Mutational trials on a minibinder against a DsrE family protein

The starting design was an 87-residue minibinder modelled with its β-sheet lying across a helix and neighbouring loops of the target, a DsrE family protein from Pseudomonadota. All structures and changes in binding described here were computed, not measured.

Target sequence: MGTAKTLVVLGRHDHTEAMRVAAGLTIFGHAVRLILMGGPVADTPENAVQAESLELADVEPETTVPDQGLPYLDTAALAAALATAEAVISL

Starting design: SKERKKLIKKLIEKLKEKKKNASEDEEEFSVSVEGENGEKLVAQLKGGKLVIVLGDDDIFVLPAKKSIKENYEEMLKILYKALEEEN

This is the structural model for those sequences.
């Protein structure tokens, strides 16, 4: 596991995988922001499991989709978040 | 799409105008455009990074160049290429 990094995980196409990866990277000691994009997170058992994993890892997901009950990022805030990252992982 | 093409053109024009007035002391800037449907495109230089957001599938994150002029030129290059791909 190399040096801890500041990372942004973008959930563009696979919200389930993005949540799983963000939780795992945080558990390994990275500083992680998870940003969910494209649409609402589907209400599935698998996503509920990953939401629990995020809670245990103390990761609060952010979203670019309005009115989802999560911290919302408009385009400018998304750009600013990306500027903070040492690496961006797009899923 | 024609809406996205129009917005990219607007962003290019804003960047060209901003470049004309840029000082060598400028270290950070952010330029954005918003369409009638609320769609927003952003080009910014911040935190040592060049960031361009044109939509969910068109996100560019690059290390900043050494000079403010080079950063404007790199952003315009990316935007012109994006404009060509919209044709």
């Amino acid at each position: 596991m190399g040096t801890a990094k500041t990372l942004v995980v973008l959930g563009r196409h696979d919200h389930t995988e993005a949540m799983r990866v963000a939780a795992g990277l945080t558990i390994f000691g990275h500083a992680v922001r998870l940003i969910l994009m494209g649409g609402p997170v589907a209400d599935t058992p698998e996503n509920a499991v990953q939401a629990e994993s995020l809670e245990l890892a103390d990761v609060e997901p952010e979203t670019t989709v309005p009115d989802q009950g999560l911290p919302y990022l408009d385009t400018a805030a998304l750009a600013a978040a990306l500027a903070t990252a040492e690496a961006v992982i797009s899923l | 799409s024609k809406e996205r093409k129009k917005l990219i053109k607007k962003l290019i024009e804003k960047l060209k105008e901003k470049k004309k007035n840029a000082s060598e002391d400028e270290e950070e800037f952010s330029v954005s455009v918003e369409g009638e449907n609320g769609e927003k495109l952003v080009a910014q230089l911040k935190g040592g990074k060049l960031v361009i957001v044109l939509g969910d599938d068109d996100i560019f994150v690059l290390p900043a160049k050494k000079s403010i002029k080079e950063n404007y030129e790199e952003m315009l290059k990316i935007l012109y290429k994006a404009l060509e791909e919209e044709n």

Binder strands 2 and 3 covered the helix through K40, V42, Q44, K49, V51 and V53, meeting target T75, A76, A79, L82 and A83, and A85 just beyond. On strand 4, binder I59 and V61 rested on target M37 and L82, respectively, while the binder loop carrying D56 and D57 engaged target R12. Each trial mutated the best design so far, called the template, and was compared with it.

Trial 1. K49H replaced a strand 3 lysine that packed against target A83 and hydrogen-bonded to the backbone of target A85. Grafting it onto the template was predicted to loosen the grip on the target, and it was not kept. No reliable bound arrangement emerged. Histidine is shorter and less flexible than lysine, and may have been unable to reach the backbone at the end of the helix.

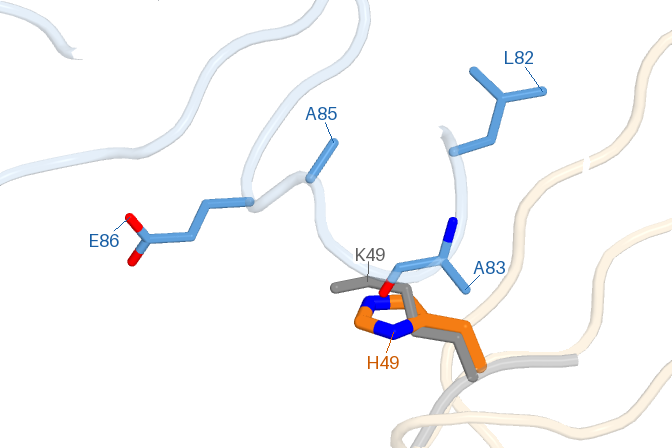
K49H near target L82, A83, A85 and E86, with the old side chain in gray, the new one in orange and target residues in blue. Each close-up shows one of several predicted models, with close polar atoms joined by dashes; the discussion ignores those that don't recur across predictions.

Trial 2. D56E lengthened a loop residue whose backbone hydrogen-bonded to target R12. Predicted affinity stood about level with that of the template, which was retained. E56 kept that bond, lay against target M37 and hydrogen-bonded to the backbone of target G38. The cost of partly burying a charge may have cancelled the value of these contacts.

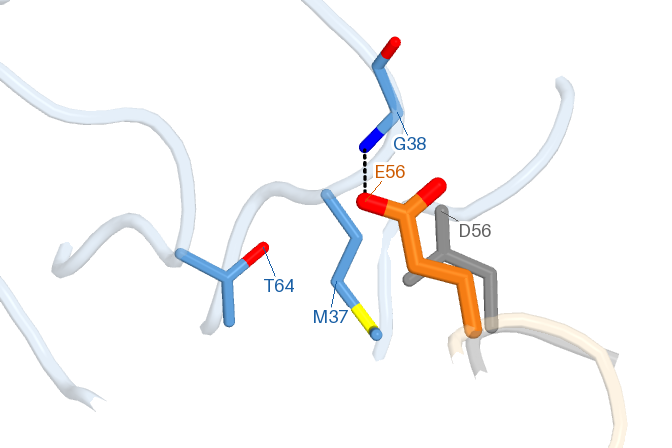
D56E with target M37, G38 and T64.

Trial 3. V42T/G47A changed a strand 2 valine resting on target T75, A76 and A79, and a loop glycine that only grazed target A83. Modelling indicated improved binding, and the variant became the template. T42 still packed against T75 and A76, and now hydrogen-bonded to T75 and the A76 backbone, while A47 reached target T84. Binder K40 shifted its packing from T75 to target D74, and binder Q44 traded its backbone partner A79 for target A76 and A80. Threonine adds a hydroxyl while keeping valine's shape, and alanine adds a small packing surface, so either mutation could have contributed.

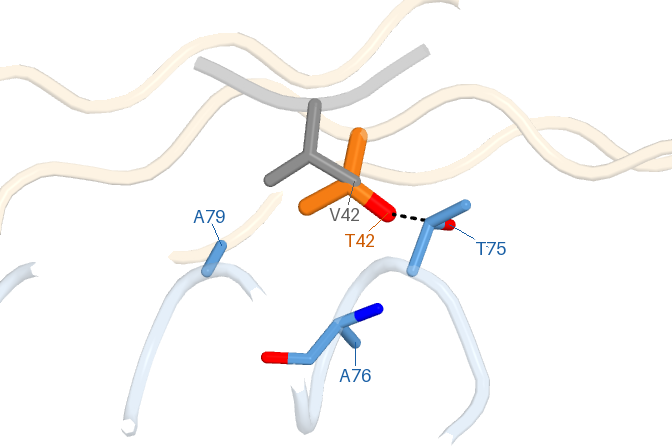
V42T with target T75, A76 and A79.

Trial 4. K40Y/A47Y introduced two tyrosines. K40 had packed against and formed a salt bridge with target D74, with its backbone hydrogen-bonded to target T75, and A47 had touched target T84. The variant was predicted to bind far more loosely than the template and was discarded. Its placement on the target was uncertain. Rigid rings may have been hard to fit at the two ends of the helix, but their effects were not separated.

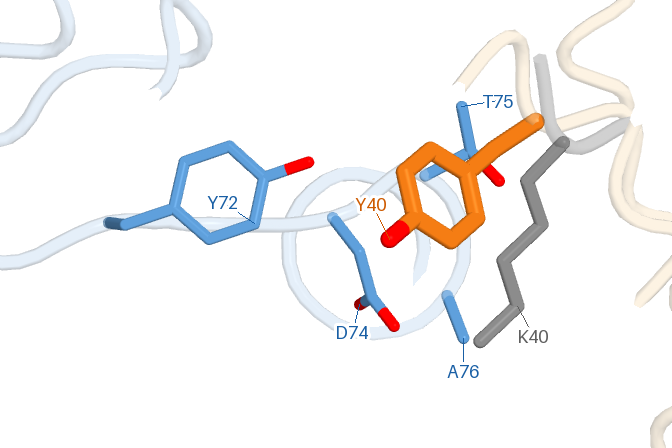
K40Y, with the variant laid onto the earlier design's pose, near target Y72, D74, T75 and A76.

Trial 5. A47V/I59T altered the alanine against target T84 and the strand 4 isoleucine against target M37. Adding the pair to the template was predicted to weaken its hold greatly, so neither was kept. No dependable complex was obtained. Threonine offers a methionine less nonpolar surface than isoleucine does, and branched valine may have strained the loop; either could explain the loss.

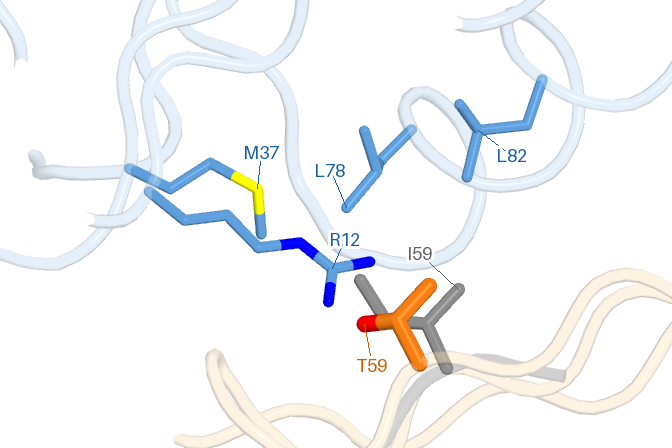
I59T with target R12, M37, L78 and L82.

Trial 6. D57Y/I59L replaced the aspartate that formed a salt bridge with target R12 and the isoleucine that packed against target M37. Computed affinity fell far below that of the template, which stayed in place. The binder could not be positioned with confidence. Tyrosine cannot supply the charge that paired with R12, a plausible cause, although leucine's different branching may also have mattered.

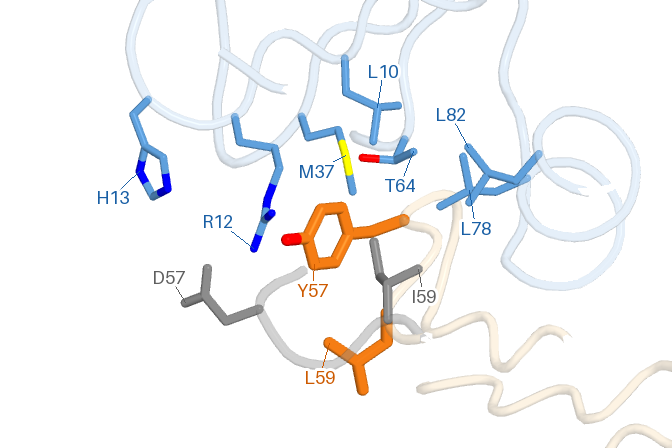
I59L and D57Y, with the variant laid onto the earlier design's pose, near target R12, H13, M37, L78 and L82.

Trial 7. T42Y changed the threonine that packed against and hydrogen-bonded to target T75 and A76. The prediction was for severely impaired binding, and the mutation was dropped. No credible binding geometry was found. The sheet lay close to the helix here, probably leaving room for valine or threonine but not for an aromatic ring.

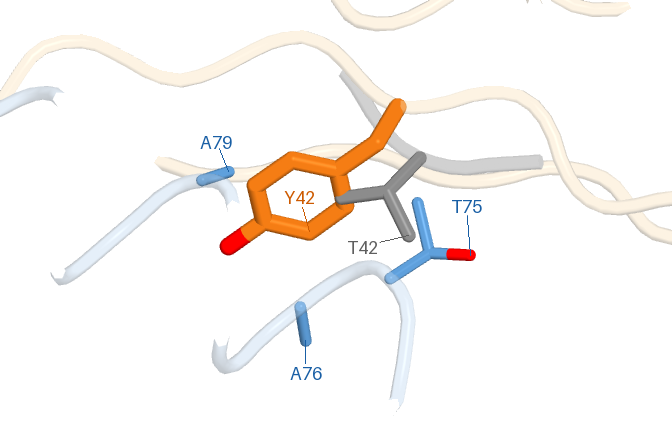
T42Y with target T75, A76 and A79.

Trial 8. A47R/D56N mutated two loop positions. A47 touched target T84, and in this template D56 lay against target M37 and hydrogen-bonded to the target G38 backbone, besides bonding to target R12 through its own backbone. The variant was expected to bind more loosely than the template and was set aside. R47 still touched T84 but gained no partner, and N56 kept only the bond to R12. The lost M37 and G38 contacts may account for the decline, though a cost from the arginine could not be excluded.

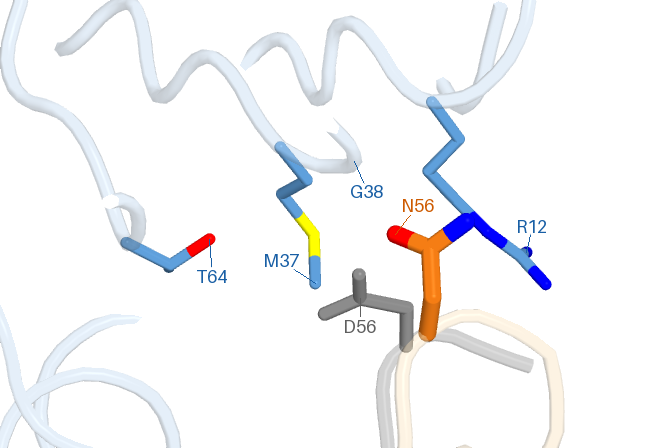
D56N with target R12, M37, G38 and T64.

Trial 9. S32D/Q44F/D57E involved a strand 1 serine at the fringe of target A76, a glutamine that packed against target A79 and A80 and hydrogen-bonded to the backbone of A76 and A80, and the aspartate paired with target R12. Together they were predicted to loosen the grip sharply, and the template was unchanged. The bound position was unresolved. Phenylalanine cannot make glutamine's hydrogen bonds and may have fitted the flat helix face poorly, but the two new acidic side chains could also have been responsible.

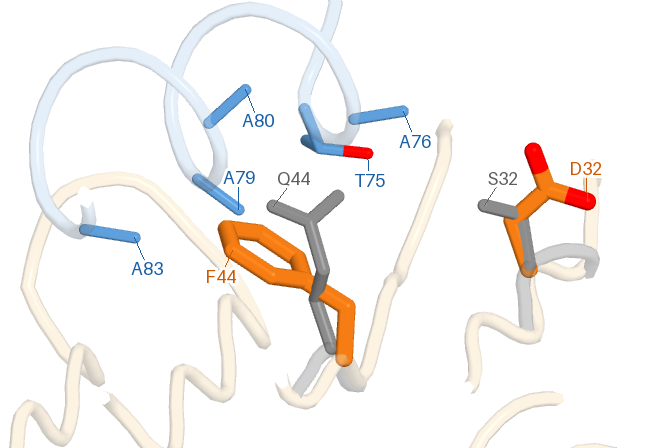
Q44F and S32D, with the variant laid onto the earlier design's pose, near target T75, A76, A79, A80 and A83.

Trial 10. D56L placed a nonpolar side chain where aspartate had contacted target R12, M37 and G38. Predicted affinity rose above that of the template, and the mutation was carried forward. L56 preserved the backbone bond to R12 and packed against target R12, H13, M37 and G38, although binder K49 lost its bond to the target A85 backbone. Leucine probably covered this patch without the penalty of shielding a polar group from water, which would also fit the lack of gain from glutamate or the asparagine-containing variant.

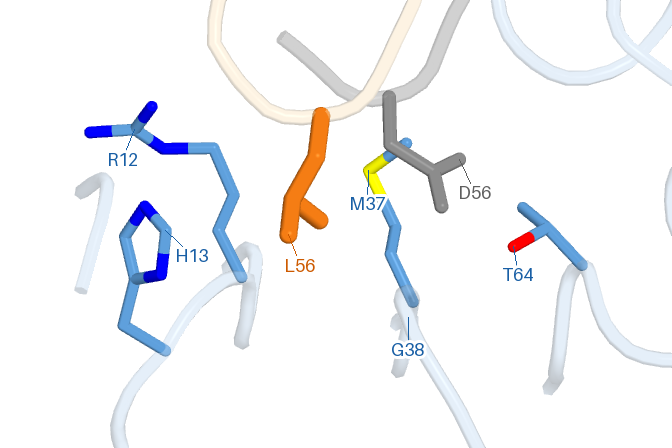
D56L with target R12, H13, M37, G38 and T64.

Trial 11. T42L exchanged the threonine that packed against and hydrogen-bonded to target T75 and A76 for a larger, nonpolar residue. Modelled binding was greatly impaired, and T42 was retained. L42 packed against target T75, A76 and A79 but made no hydrogen bonds, and binder K40 lost its packing and salt bridge with target D74 and its backbone bond to T75. As with tyrosine, excess bulk was the likely problem, here apparently prising the adjacent part of the strand off the helix.

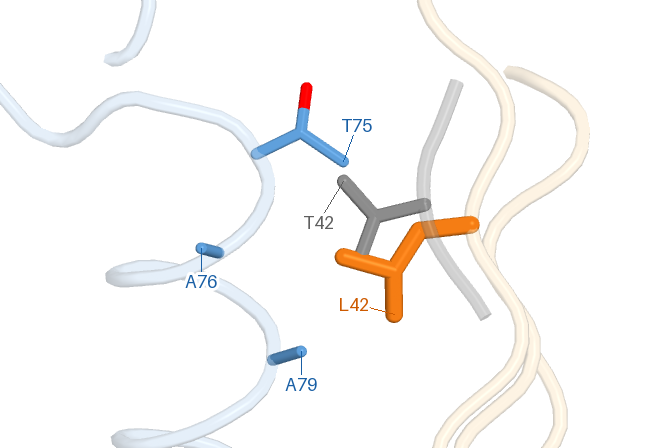
T42L with target T75, A76 and A79.

Trial 12. K40M/Q44M/L76F replaced the lysine bound to target D74 and T75, the glutamine bound to target A76, A79 and A80, and a leucine in binder helix 2 with no consistent target contact. Grafting the set onto the template was predicted to improve its grip, and this became the new template. M40 gave up the salt bridge but kept the backbone bond to T75 and packed along target D74, T75 and A76. M44 covered target A76, A79 and A80, while binder F76 remained without a stable contact. Binder K49 regained its bond to target A85, whereas binder T42 lost its bond to T75 and binder V53 its packing on target L78. Flexible, nonpolar methionines plausibly suited the alanine-rich surface, but none of the three mutations was tested alone.

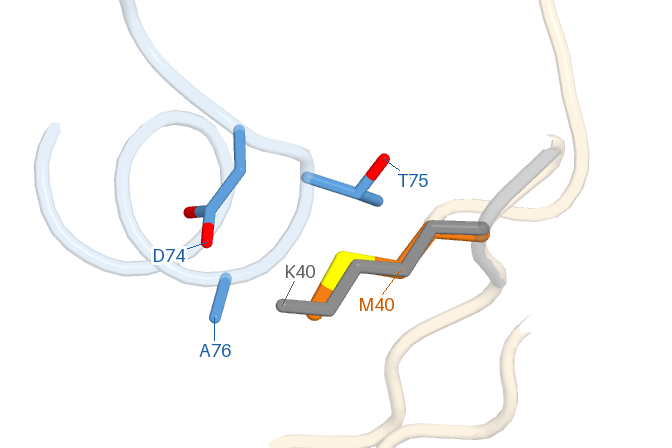
K40M with target D74, T75 and A76.

Trial 13. K46Y/V51P/L56V altered a strand 2 lysine lying over target A80, A83 and T84, a strand 3 valine on target A79, L82 and A83, and the leucine on target R12, H13, M37 and G38. Computed affinity stood far below that of the template, and the set was discarded. The binder moved, and none of the new residues held a persistent contact. Binder A47 left target T84, and binder K49 lost its bonds to the target A83 and A85 backbone. Proline lacks the backbone NH used in strand pairing and may have distorted the sheet, though the other mutations also changed contacting residues.

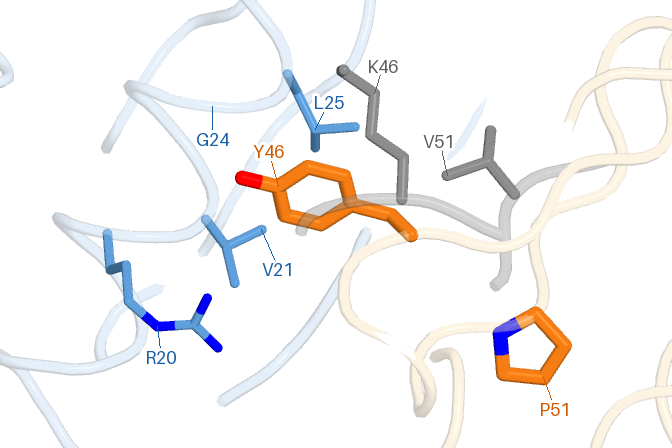
K46Y and V51P, with the old binder laid onto the new pose, near target R20, V21, G24 and L25.

Trial 14. K46M/V51Y/D57E again changed the lysine over target A80, A83 and T84 and the valine on target A79, L82 and A83, along with the aspartate that now hydrogen-bonded to target H13 as well as pairing with R12. Modelling pointed to much poorer binding, so the template stood. No trustworthy complex resulted. Tyrosine may have overfilled the centre of the interface, and glutamate may have held its charge too far out, but no single cause was established.

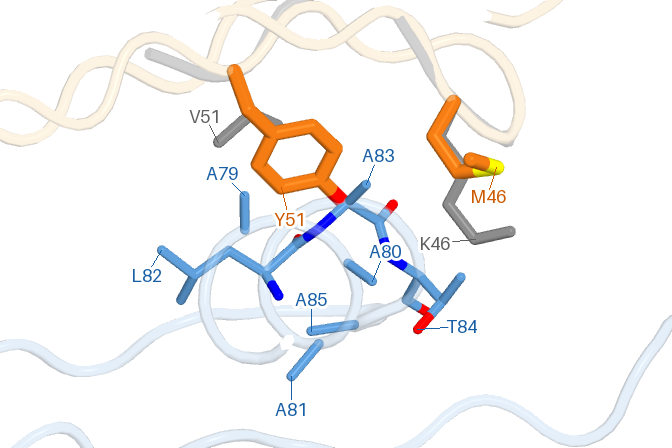
V51Y and K46M, with the variant laid onto the earlier design's pose, near target A79, A80, L82, A83 and T84.

Trial 15. L41Y/A47M/L56W enlarged a strand 2 leucine in marginal contact with target T75, the alanine on target T84, and the leucine on target R12, H13, M37 and G38. The variant was predicted to be a far looser binder than the template and was not adopted. It had no well-defined position on the target. Tryptophan may have exceeded the space that leucine filled, although any of the three enlargements could have interfered.

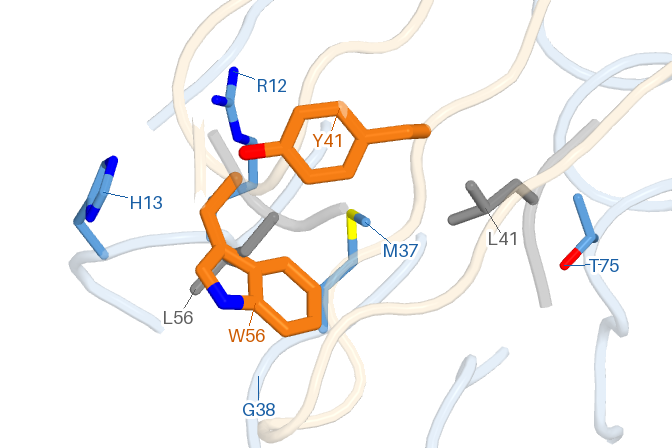
L56W and L41Y with target R12, H13, M37, G38 and T75.

Trial 16. M40G/M44F replaced the methionines covering target D74 to A76 and target A76, A79 and A80. The pair was predicted to weaken the template's hold markedly, and both methionines were kept. The binder shifted: G40 retained only the backbone bond to T75, F44 moved onto target A79, L82 and A83, and binder T42 lost its contacts with T75 and A76. New contacts from binder G38 to target T75, and from binder K49 to target L82 and V88, did not compensate. Removing one side chain while stiffening the other probably upset the fit along the helix.

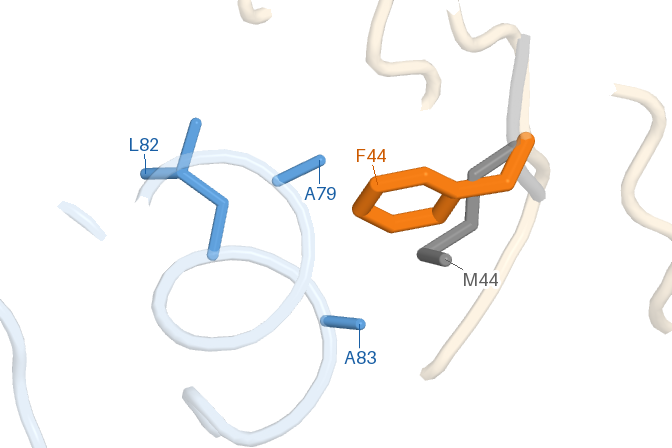
M44F, with the old binder laid onto the new pose, near target A79, L82 and A83.

Trial 17. M40L/D57Y changed the methionine along target D74, T75 and A76 and the aspartate bound to target R12 and H13. Expected affinity dropped far below that of the template, and neither mutation was kept. The modelled placement was unreliable. As in trial 6, loss of the charge facing R12 was a likely contributor, so the effect of leucine at binder position 40 remained unknown.

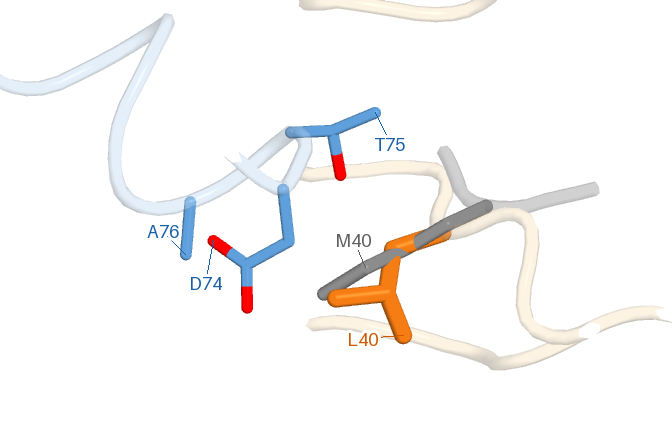
M40L with target D74, T75 and A76.

Trial 18. M40F/L41E mutated the methionine on target D74, T75 and A76 and its neighbour, which only brushed T75. Predicted binding was strongly impaired, and the template was retained. F40 kept the backbone bond and the packing on D74 and T75 but lost A76, while E41 remained peripheral. These small contact changes did not explain so large a decline. Neighbouring strand residues face opposite ways, so E41 may have pushed a charge toward the binder's core.

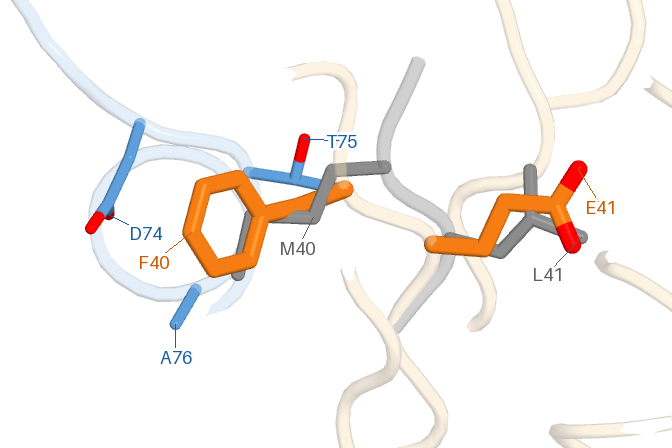
M40F and L41E with target D74, T75 and A76.

Trial 19. K46E/I59M reversed the charge of the residue over target A80, A83 and T84 and replaced the isoleucine on target M37. Grafting them onto the template was predicted to loosen its grip greatly, and they were dropped. No convincing bound structure was obtained. A negative charge is generally unfavourable near the C-terminal end of a helix, and methionine lacks isoleucine's compact, strand-favouring shape, so either could have been at fault.

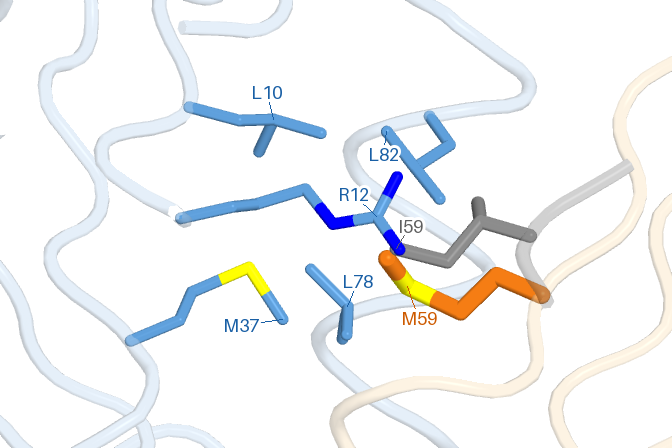
I59M with target L10, R12, M37, L78 and L82.

The best design overall was that of trial 12, carrying K40M/T42 in place of the original K40 and V42, together with Q44M/G47A/D56L/L76F. It was predicted to bind far better than the starting design, and its interface was modelled with confidence.

Final design: SKERKKLIKKLIEKLKEKKKNASEDEEEFSVSVEGENGEMLTAMLKAGKLVIVLGLDDIFVLPAKKSIKENYEEMFKILYKALEEEN

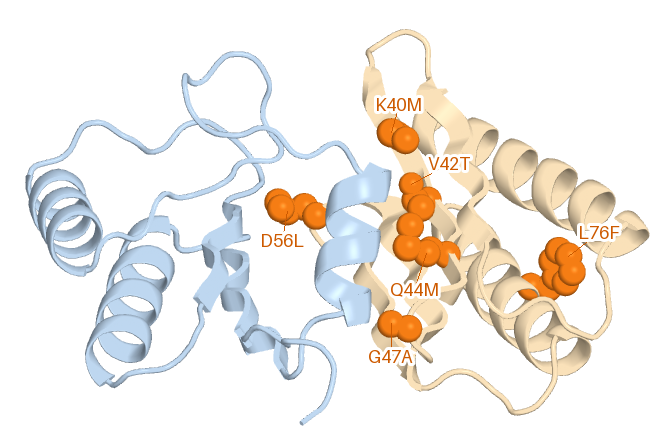
The whole final complex, with the target in pale blue, the binder in pale orange and side chains that differ from the start as orange spheres.

The predictions favoured a closely fitting, largely nonpolar sheet over the target's alanine-rich helix. The preferred combination had flexible methionines at binder positions 40 and 44, a small threonine at 42, and compact valines at 51 and 53, together covering target D74 to A83. At the far end of the helix, binder K46 and A47 supplied packing, and the long K49 side chain reached the target A83 and A85 backbone. At the target's loops, the predictions favoured leucine at binder position 56 against R12, H13, M37 and G38, with aspartate at 57 to engage R12 and H13. Binder I59 and V61 completed the nonpolar cover on target M37 and L82.

The clearest things to avoid, each tested alone, were leucine or tyrosine at binder position 42 and histidine at 49. The predictions also disfavoured every variant with an aromatic residue at binder positions 40, 44, 46, 47, 51 or 56, a residue larger than alanine at 47, or a replacement for D57 or I59. Those mutations always came in combination, so they were weaker evidence about any one position.